The surface of the Streptomyces competence protein CoiA that this nanobody covered was made largely of loops, with contributions from helices and strands. It presented acidic and basic side chains, several aromatic rings and stretches of accessible backbone.

Target sequence: MPFTALHPDAGRLDATQLDLGCAMDWTQIHKSRPRAPLTCPECSWGVHAKVSRYGVRFFCHDPGRPPSCELSNESWEHHMLKLELAGAIRAAGWYAELEVPAKDGSWRADVMASSPDGAQRMAWEAQLSPITVEDIRARTARYRAEKIAVCWVSPHKKPPQWVGAVPGMRVRAPETEGVWVVDDGVAGFDYAAGGWTF

Starting nanobody sequence: QVQLVESGGALVQPGGSLRLSCAASGFTVREYPMRWYRQAPGKEREWVATIAANKRSTAYEDSVKGRFTISRDDARNTVYLQMNSLKPEDTAVYYCAKRKGEKRGGFFEFSWGQGTQVTVSS

Computed backbone of the complex, before any changes:
Amino acid sequence: MPFTALHPDAGRLDATQLDLGCAMDWTQIHKSRPRAPLTCPECSWGVHAKVSRYGVRFFCHDPGRPPSCELSNESWEHHMLKLELAGAIRAAGWYAELEVPAKDGSWRADVMASSPDGAQRMAWEAQLSPITVEDIRARTARYRAEKIAVCWVSPHKKPPQWVGAVPGMRVRAPETEGVWVVDDGVAGFDYAAGGWTF
Amino acid sequence: QVQLVESGGALVQPGGSLRLSCAASGFTVREYPMRWYRQAPGKEREWVATIAANKRSTAYEDSVKGRFTISRDDARNTVYLQMNSLKPEDTAVYYCAKRKGEKRGGFFEFSWGQGTQVTVSS
């Protein structure tokens, strides 16, 4: 269920932006005739545009896709956390790009934040699966080697052992309507400014 | 299970050409992006080229763009790297690679071959 797809003419599409990040209208790719020839950025399999029953725009793999595609196997919780992070980053005045791959294929950031002047980049990783402190420190160092800051985000009620060992935070959805709450970590939501501190 | 066997490395003079092969078993190369990397003595392994699963796109590291061509033969389950206009700086062990498993902490693990030595020297 990726938020991004490749169009042969327009390049990378972002379903979380009204103009797909490329001045293209959703109706050009959703239920269009002939069908838009979109591919998954991860596995190159064919994908098609969809809208969930709650109005969330995304891409879905065509039938028969290779079973190893991570973007197809991603949980809805992970998927929605990426959307929330991108929204919060944009509300703070930064640019946000989803599912950003390294040229060498060694990493893919869930959300890449870029400062308004373009001088700083920060990867925001939704880390739902278990990971050791040793492993997450190594991953943090690998991002730093490419001059990319990173913030690791956990939605779990129990703080992972890596909170406090690397730049990261623990968040939870509000029980009612409202803003996601940071429970632990180095990043904070500034209620007076209506945005995140990075 | 997954095996990658590189071959075709040789000693060549500057300006020469070589074609490297990567014979794959345990998976179908057509279904996965395939990549070449190289490692010069005393250096870290660096990415060279990628071919997308459906052959629709290729990408190259800047220093090899226009000189190297990645391709594959789905019937033989083999990936190739055609290297032209070779320079002494291209001297390295060349590896083909496939991602294995799921992304962990933003990063992927790879299955590697044993590598094939390319030496560009007069």

All structures and binding effects described here came from computation rather than measurement. Residues are numbered sequentially along each chain, not by an antibody convention. Each design was made from and compared with the parent sequence, meaning the best one so far, and only improvements were carried forward.

## Design 1: position 35

The change was R to K at position 35, and the predicted outcome was a large loss of affinity. This CDR1 arginine had only grazed target D104 and G105, yet with lysine no reliable complex was modelled. Such light contacts did not explain the loss.

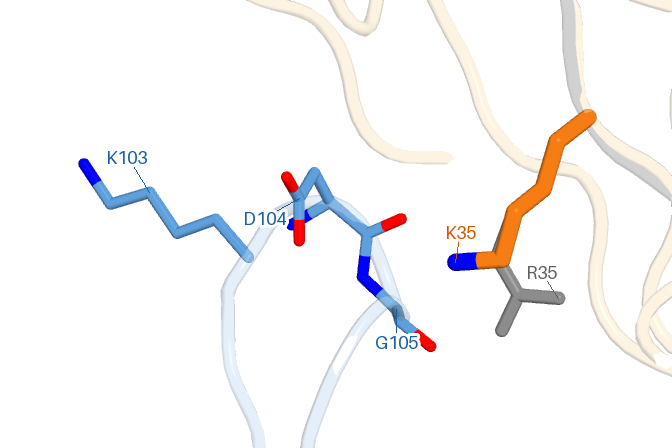
R to K at position 35, overlaid on the parent pose, with the old side chain gray, the new one orange and target K103, D104 and G105 blue. Throughout, dashed lines are the polar contacts of just the one model drawn; a bond that most other predictions lack is treated as absent in the text.

## Design 2: position 106

Following G to F at position 106, the binder was predicted to bind far less tightly. The CDR3 glycine had made a backbone-to-backbone hydrogen bond with target R108. The variant had no convincing binding mode, perhaps because so close an approach left no room for a ring.

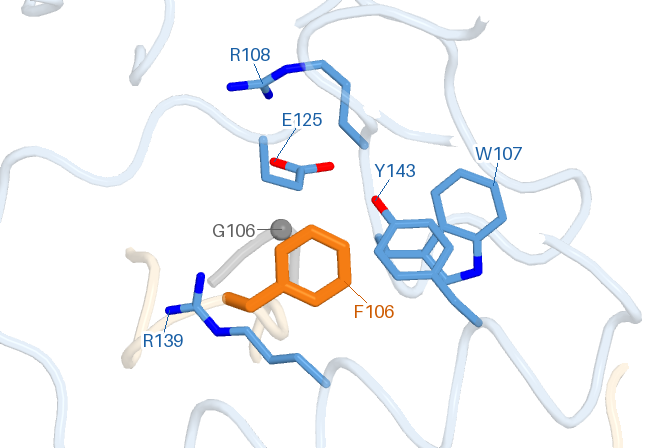
G to F at position 106, with target W107, R108, E125 and Y143.

## Design 3: positions 55 and 103

Given K to R at both positions 55 and 103, the variant was expected to surpass the parent sequence in binding. In CDR2, K55 had lacked a steady partner, while R55 brushed target T39 and S44. In CDR3, R103 kept the lysine's salt bridges to target D110 and E125 and its contacts with target R108, while packing against target E70 replaced a backbone hydrogen bond to it. Arginine's broad charged group may suit that acidic cluster, but neither change was tested alone. Both were carried forward.

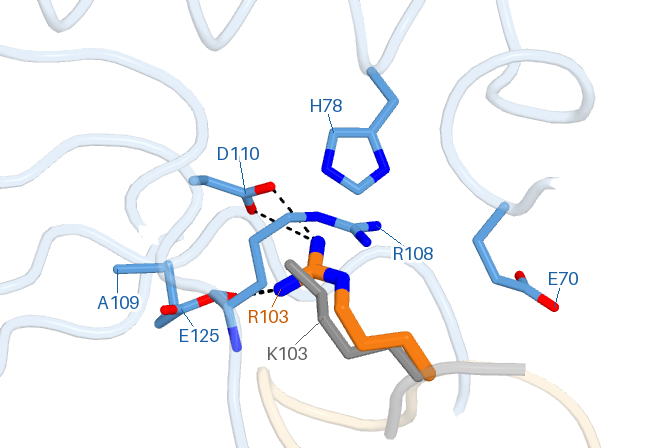
K to R at position 103, with target E70, R108, D110 and E125.

## Design 4: positions 105 and 108

For G to Y at position 105 with F to E at position 108, the computed verdict was a large loss. The backbone of binder G105 had hydrogen-bonded to target Q127, and F108 had rested on target W107 and R108. The variant could not be placed reliably. Crowding, lost aromatic packing or both could have been responsible.

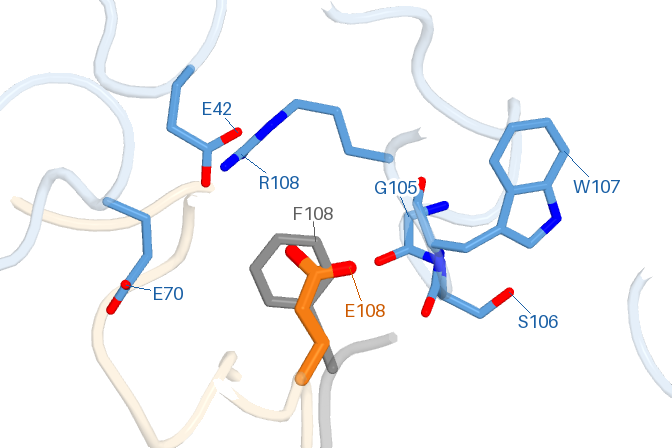
F to E at position 108, overlaid on the parent pose, with target S106, W107 and R108.

## Design 5: position 103

With R to I at position 103, the predicted outcome was a steep fall in affinity. No dependable complex emerged, plausibly because a short, nonpolar side chain could not replace the salt bridges to target D110 and E125.

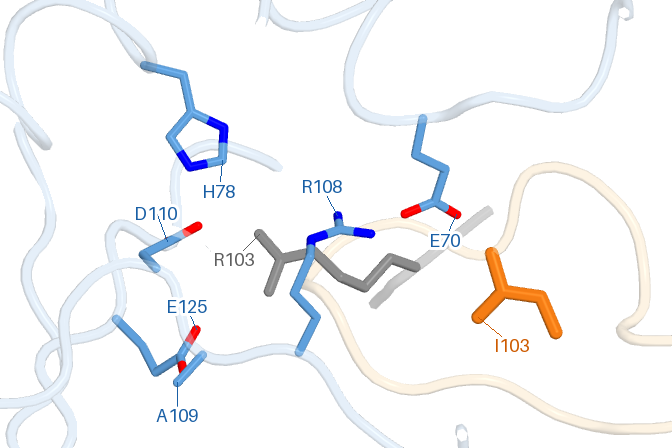
R to I at position 103, with target R108, D110 and E125.

## Design 6: position 99

After R to N at position 99, modelled binding was much weaker. The arginine had formed a salt bridge with target E42 and a hydrogen bond to the backbone of target G105. Asparagine, shorter and neutral, probably could not span these partners, and the binder's placement became uncertain.

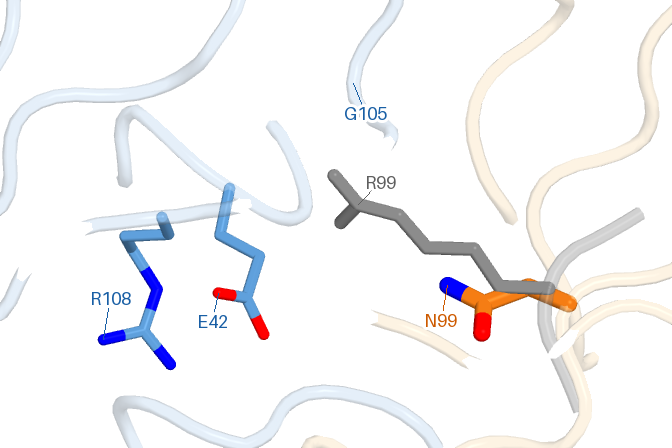
R to N at position 99, with target E42, G105 and R108.

## Design 7: position 110

Given F to W at position 110, the variant was expected to fall far short of the parent sequence. F110 had lain against target G105 and S106. Tryptophan yielded no trustworthy arrangement, suggesting that its larger ring system fitted this loop poorly.

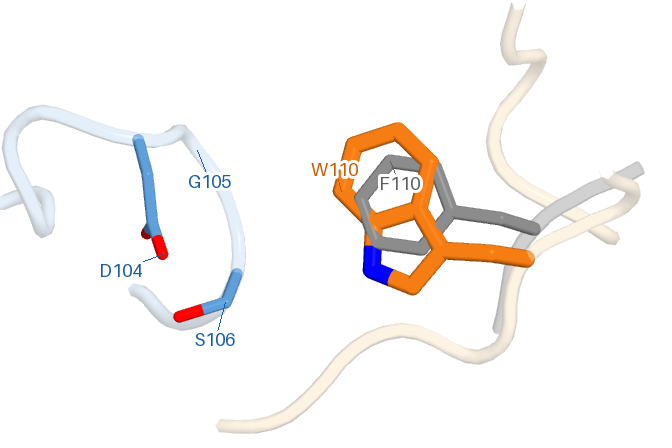
F to W at position 110, with target D104, G105 and S106.

## Design 8: position 103

The computed verdict on R to E at position 103 was a heavy loss. The binder had no well-defined position on the target. An acid in place of the arginine would presumably be repelled by its former partners, target D110 and E125, although isoleucine had fared badly without any such repulsion.

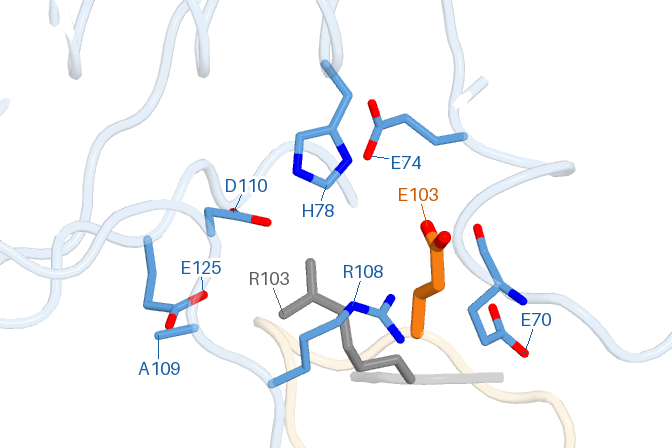
R to E at position 103, with target E70, D110 and E125.

## Design 9: position 105

For G to V at position 105, the prediction was a large loss of affinity. Glycine had brought the binder's backbone within hydrogen-bonding distance of target Q127. Valine gave no credible complex, possibly because its branched side chain crowded the site or restricted the bend of CDR3.

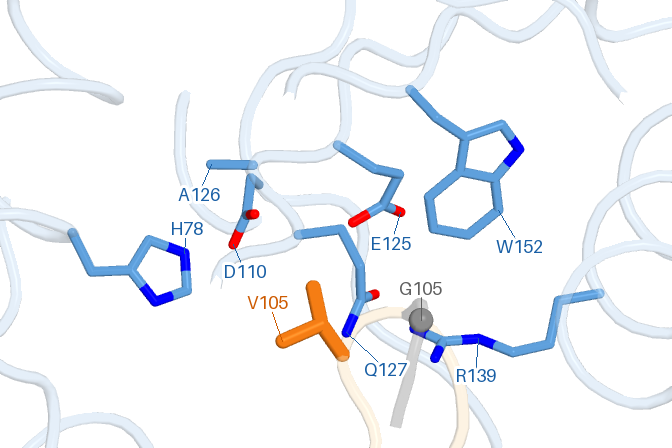
G to V at position 105, with target E125, Q127 and W152.

## Design 10: position 32

Following Y to H at position 32, the binder was predicted to bind about as tightly as the parent sequence. Tyrosine had leaned on target S68, whereas histidine found no lasting partner. Binder E102 also ceased to lie near the like-charged target E70, which may have compensated. Y32 was retained.

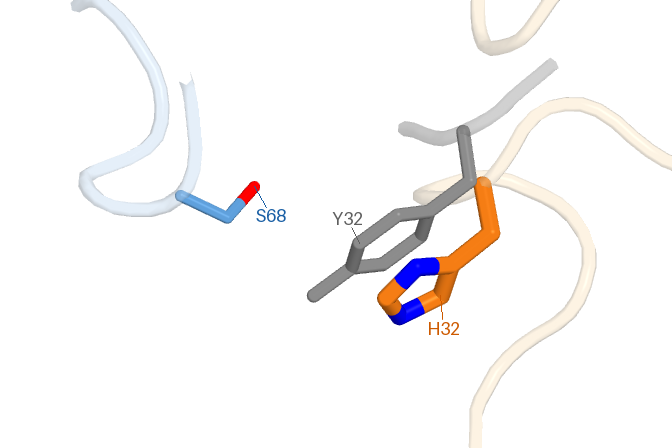
Y to H at position 32, with target S68.

## Design 11: position 104

Given R to H at position 104, the variant was expected to bind better than the parent sequence. Arginine had formed a salt bridge with target D135 but sat near the positive target R139. Histidine gave up the bridge, kept the backbone hydrogen bond to R139 and packed against target I131. Less repulsion and new packing apparently outweighed the lost ion pair, and H104 was carried forward.

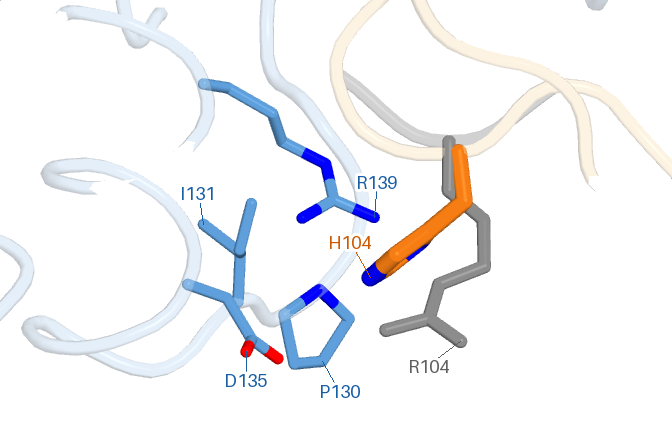
R to H at position 104, with target I131, D135 and R139.

## Design 12: position 108

For F to Y at position 108, the computed verdict was a loss. Tyrosine preserved the phenylalanine's contacts and added hydrogen bonds to target E42 and R108. Elsewhere, however, binder Y32 lost its packing with target S68, as did binder R55 with target S44. Accommodating the hydroxyl may have shifted the binder at a cost the new bonds did not repay.

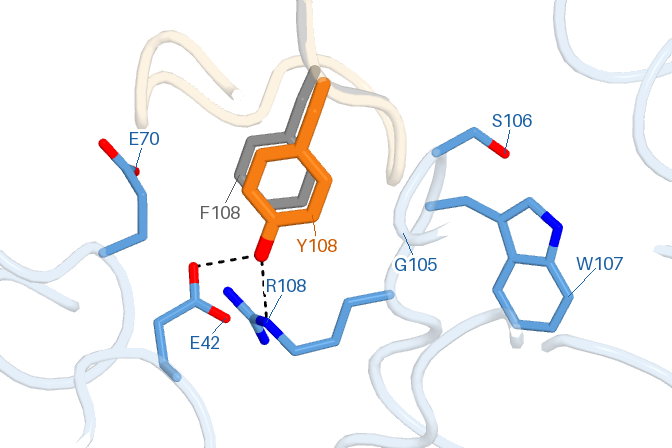
F to Y at position 108, with target E42, S106, W107 and R108.

## Design 13: positions 106 and 110

The changes were G to E at position 106 and F to Y at position 110, and predicted affinity dropped sharply. The original residues had both met one target loop, glycine at R108 and phenylalanine at G105 and S106. No reliable complex remained. Earlier designs suggested that either site could object to added bulk, so the loss could not be assigned to one.

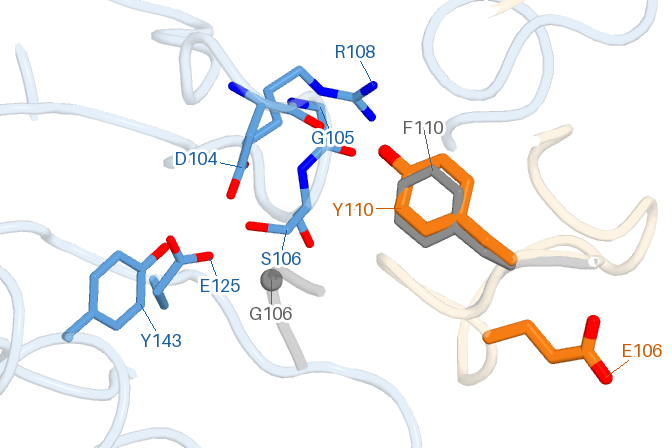
G to E at position 106 and F to Y at position 110, overlaid on the parent pose, with target G105, S106, R108 and E125.

## Design 14: position 31

After E to W at position 31, modelled binding was about as tight as before. Glutamate had just reached target P67, while tryptophan settled against target W45. Binder N54 gained packing with target S44, but binder Y32 and R55 lost theirs with target S68 and S44, respectively. These shifts seemed to cancel, and E31 stayed.

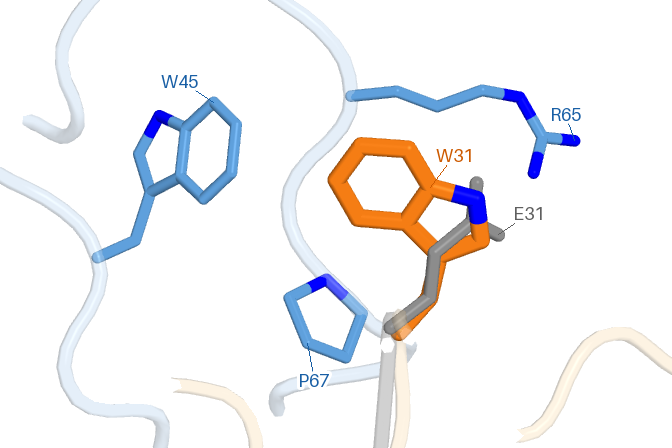
E to W at position 31, with target W45, R65 and P67.

## Design 15: position 106

Given G to R at position 106, the variant was expected to bind far more weakly than the parent sequence. Like phenylalanine, arginine left the binding mode unresolved. That two such different residues behaved alike suggested that the backbone pairing with target R108 relied on glycine's small size or flexibility.

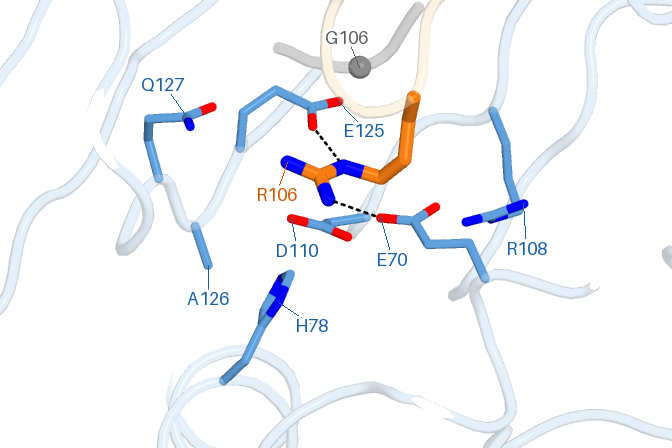
G to R at position 106, with target R108, D110 and E125.

## Design 16: position 107

The computed verdict on F to V at position 107 was a large loss. The ring had nestled among target W107, R139, R142 and Y143, whose aromatic faces and flat charged groups are natural partners for phenylalanine. Valine was probably too small to fill this site, and no convincing complex formed.

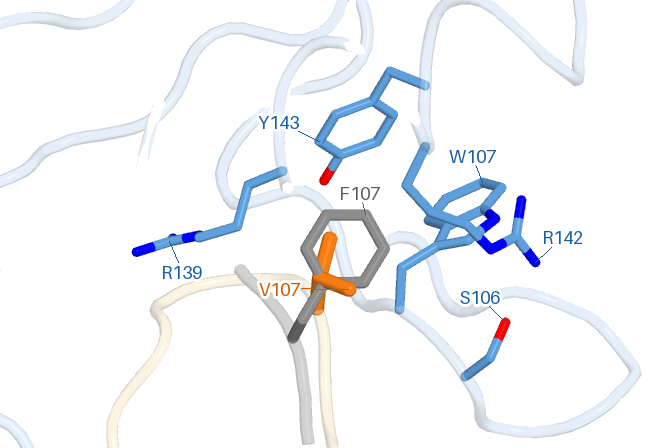
F to V at position 107, with target W107, R139, R142 and Y143.

## Design 17: position 54

With N to F at position 54, the predicted outcome was a large gain of affinity. The CDR2 asparagine had packed against target W45 alone, whereas phenylalanine covered both W45 and P66, probably a better match for those nonpolar rings. Nearby, the backbone of binder A53 gained a hydrogen bond to target S44, while binder R55 lost its packing there. F54 was kept.

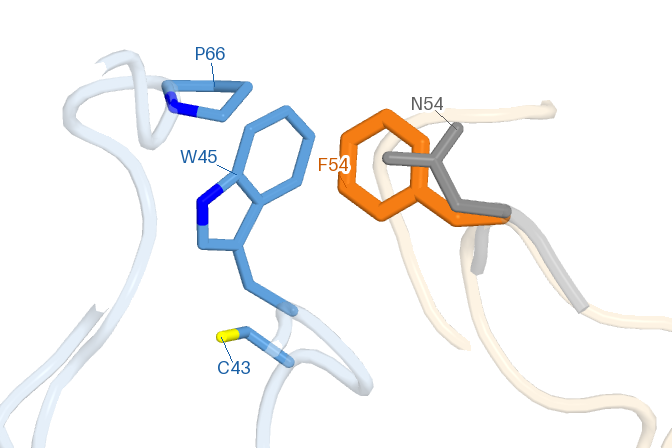
N to F at position 54, with target C43, W45 and P66.

## The resulting interface

Design 17 was the best overall and was predicted to bind far better than the starting nanobody. It carried N to F at position 54, K to R at positions 55 and 103, and R to H at position 104.

Final sequence: QVQLVESGGALVQPGGSLRLSCAASGFTVREYPMRWYRQAPGKEREWVATIAAFRRSTAYEDSVKGRFTISRDDARNTVYLQMNSLKPEDTAVYYCAKRKGERHGGFFEFSWGQGTQVTVSS

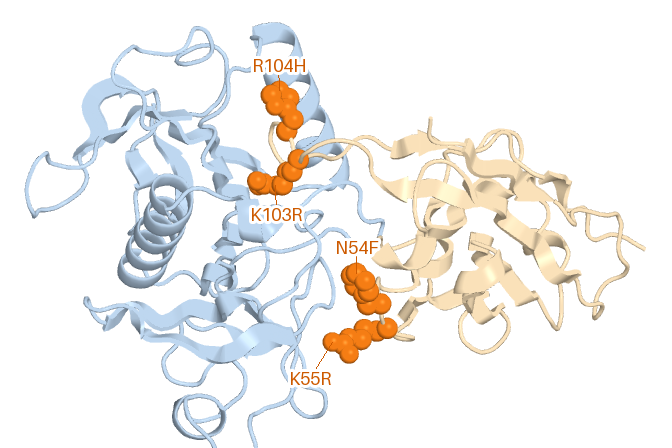
The whole final complex, with the target pale blue, the binder pale orange and the side chains that differ from the start as orange spheres.

The predictions favored an interface carried by CDR3. They preferred long, positive side chains at binder positions 99 and 103, the first facing target E42 and the second target D110 and E125. They also favored glycine at binder positions 105 and 106, where the backbone made the contacts, and phenylalanine at 107, 108 and 110. Histidine was preferred to arginine at binder position 104, beside target I131 and R139. Outside CDR3, they favored phenylalanine at position 54, against target W45 and P66, and arginine over lysine at 35, while positions 31 and 32 each tolerated the one alternative tried.

The predictions argued against adding side chains to the two glycines, removing the positive charge at 99 or 103, shrinking the side chain at 107, adding a hydroxyl at 108 or enlarging the ring at 110. Neither chemical similarity nor extra hydrogen bonds ensured that predicted binding would be preserved.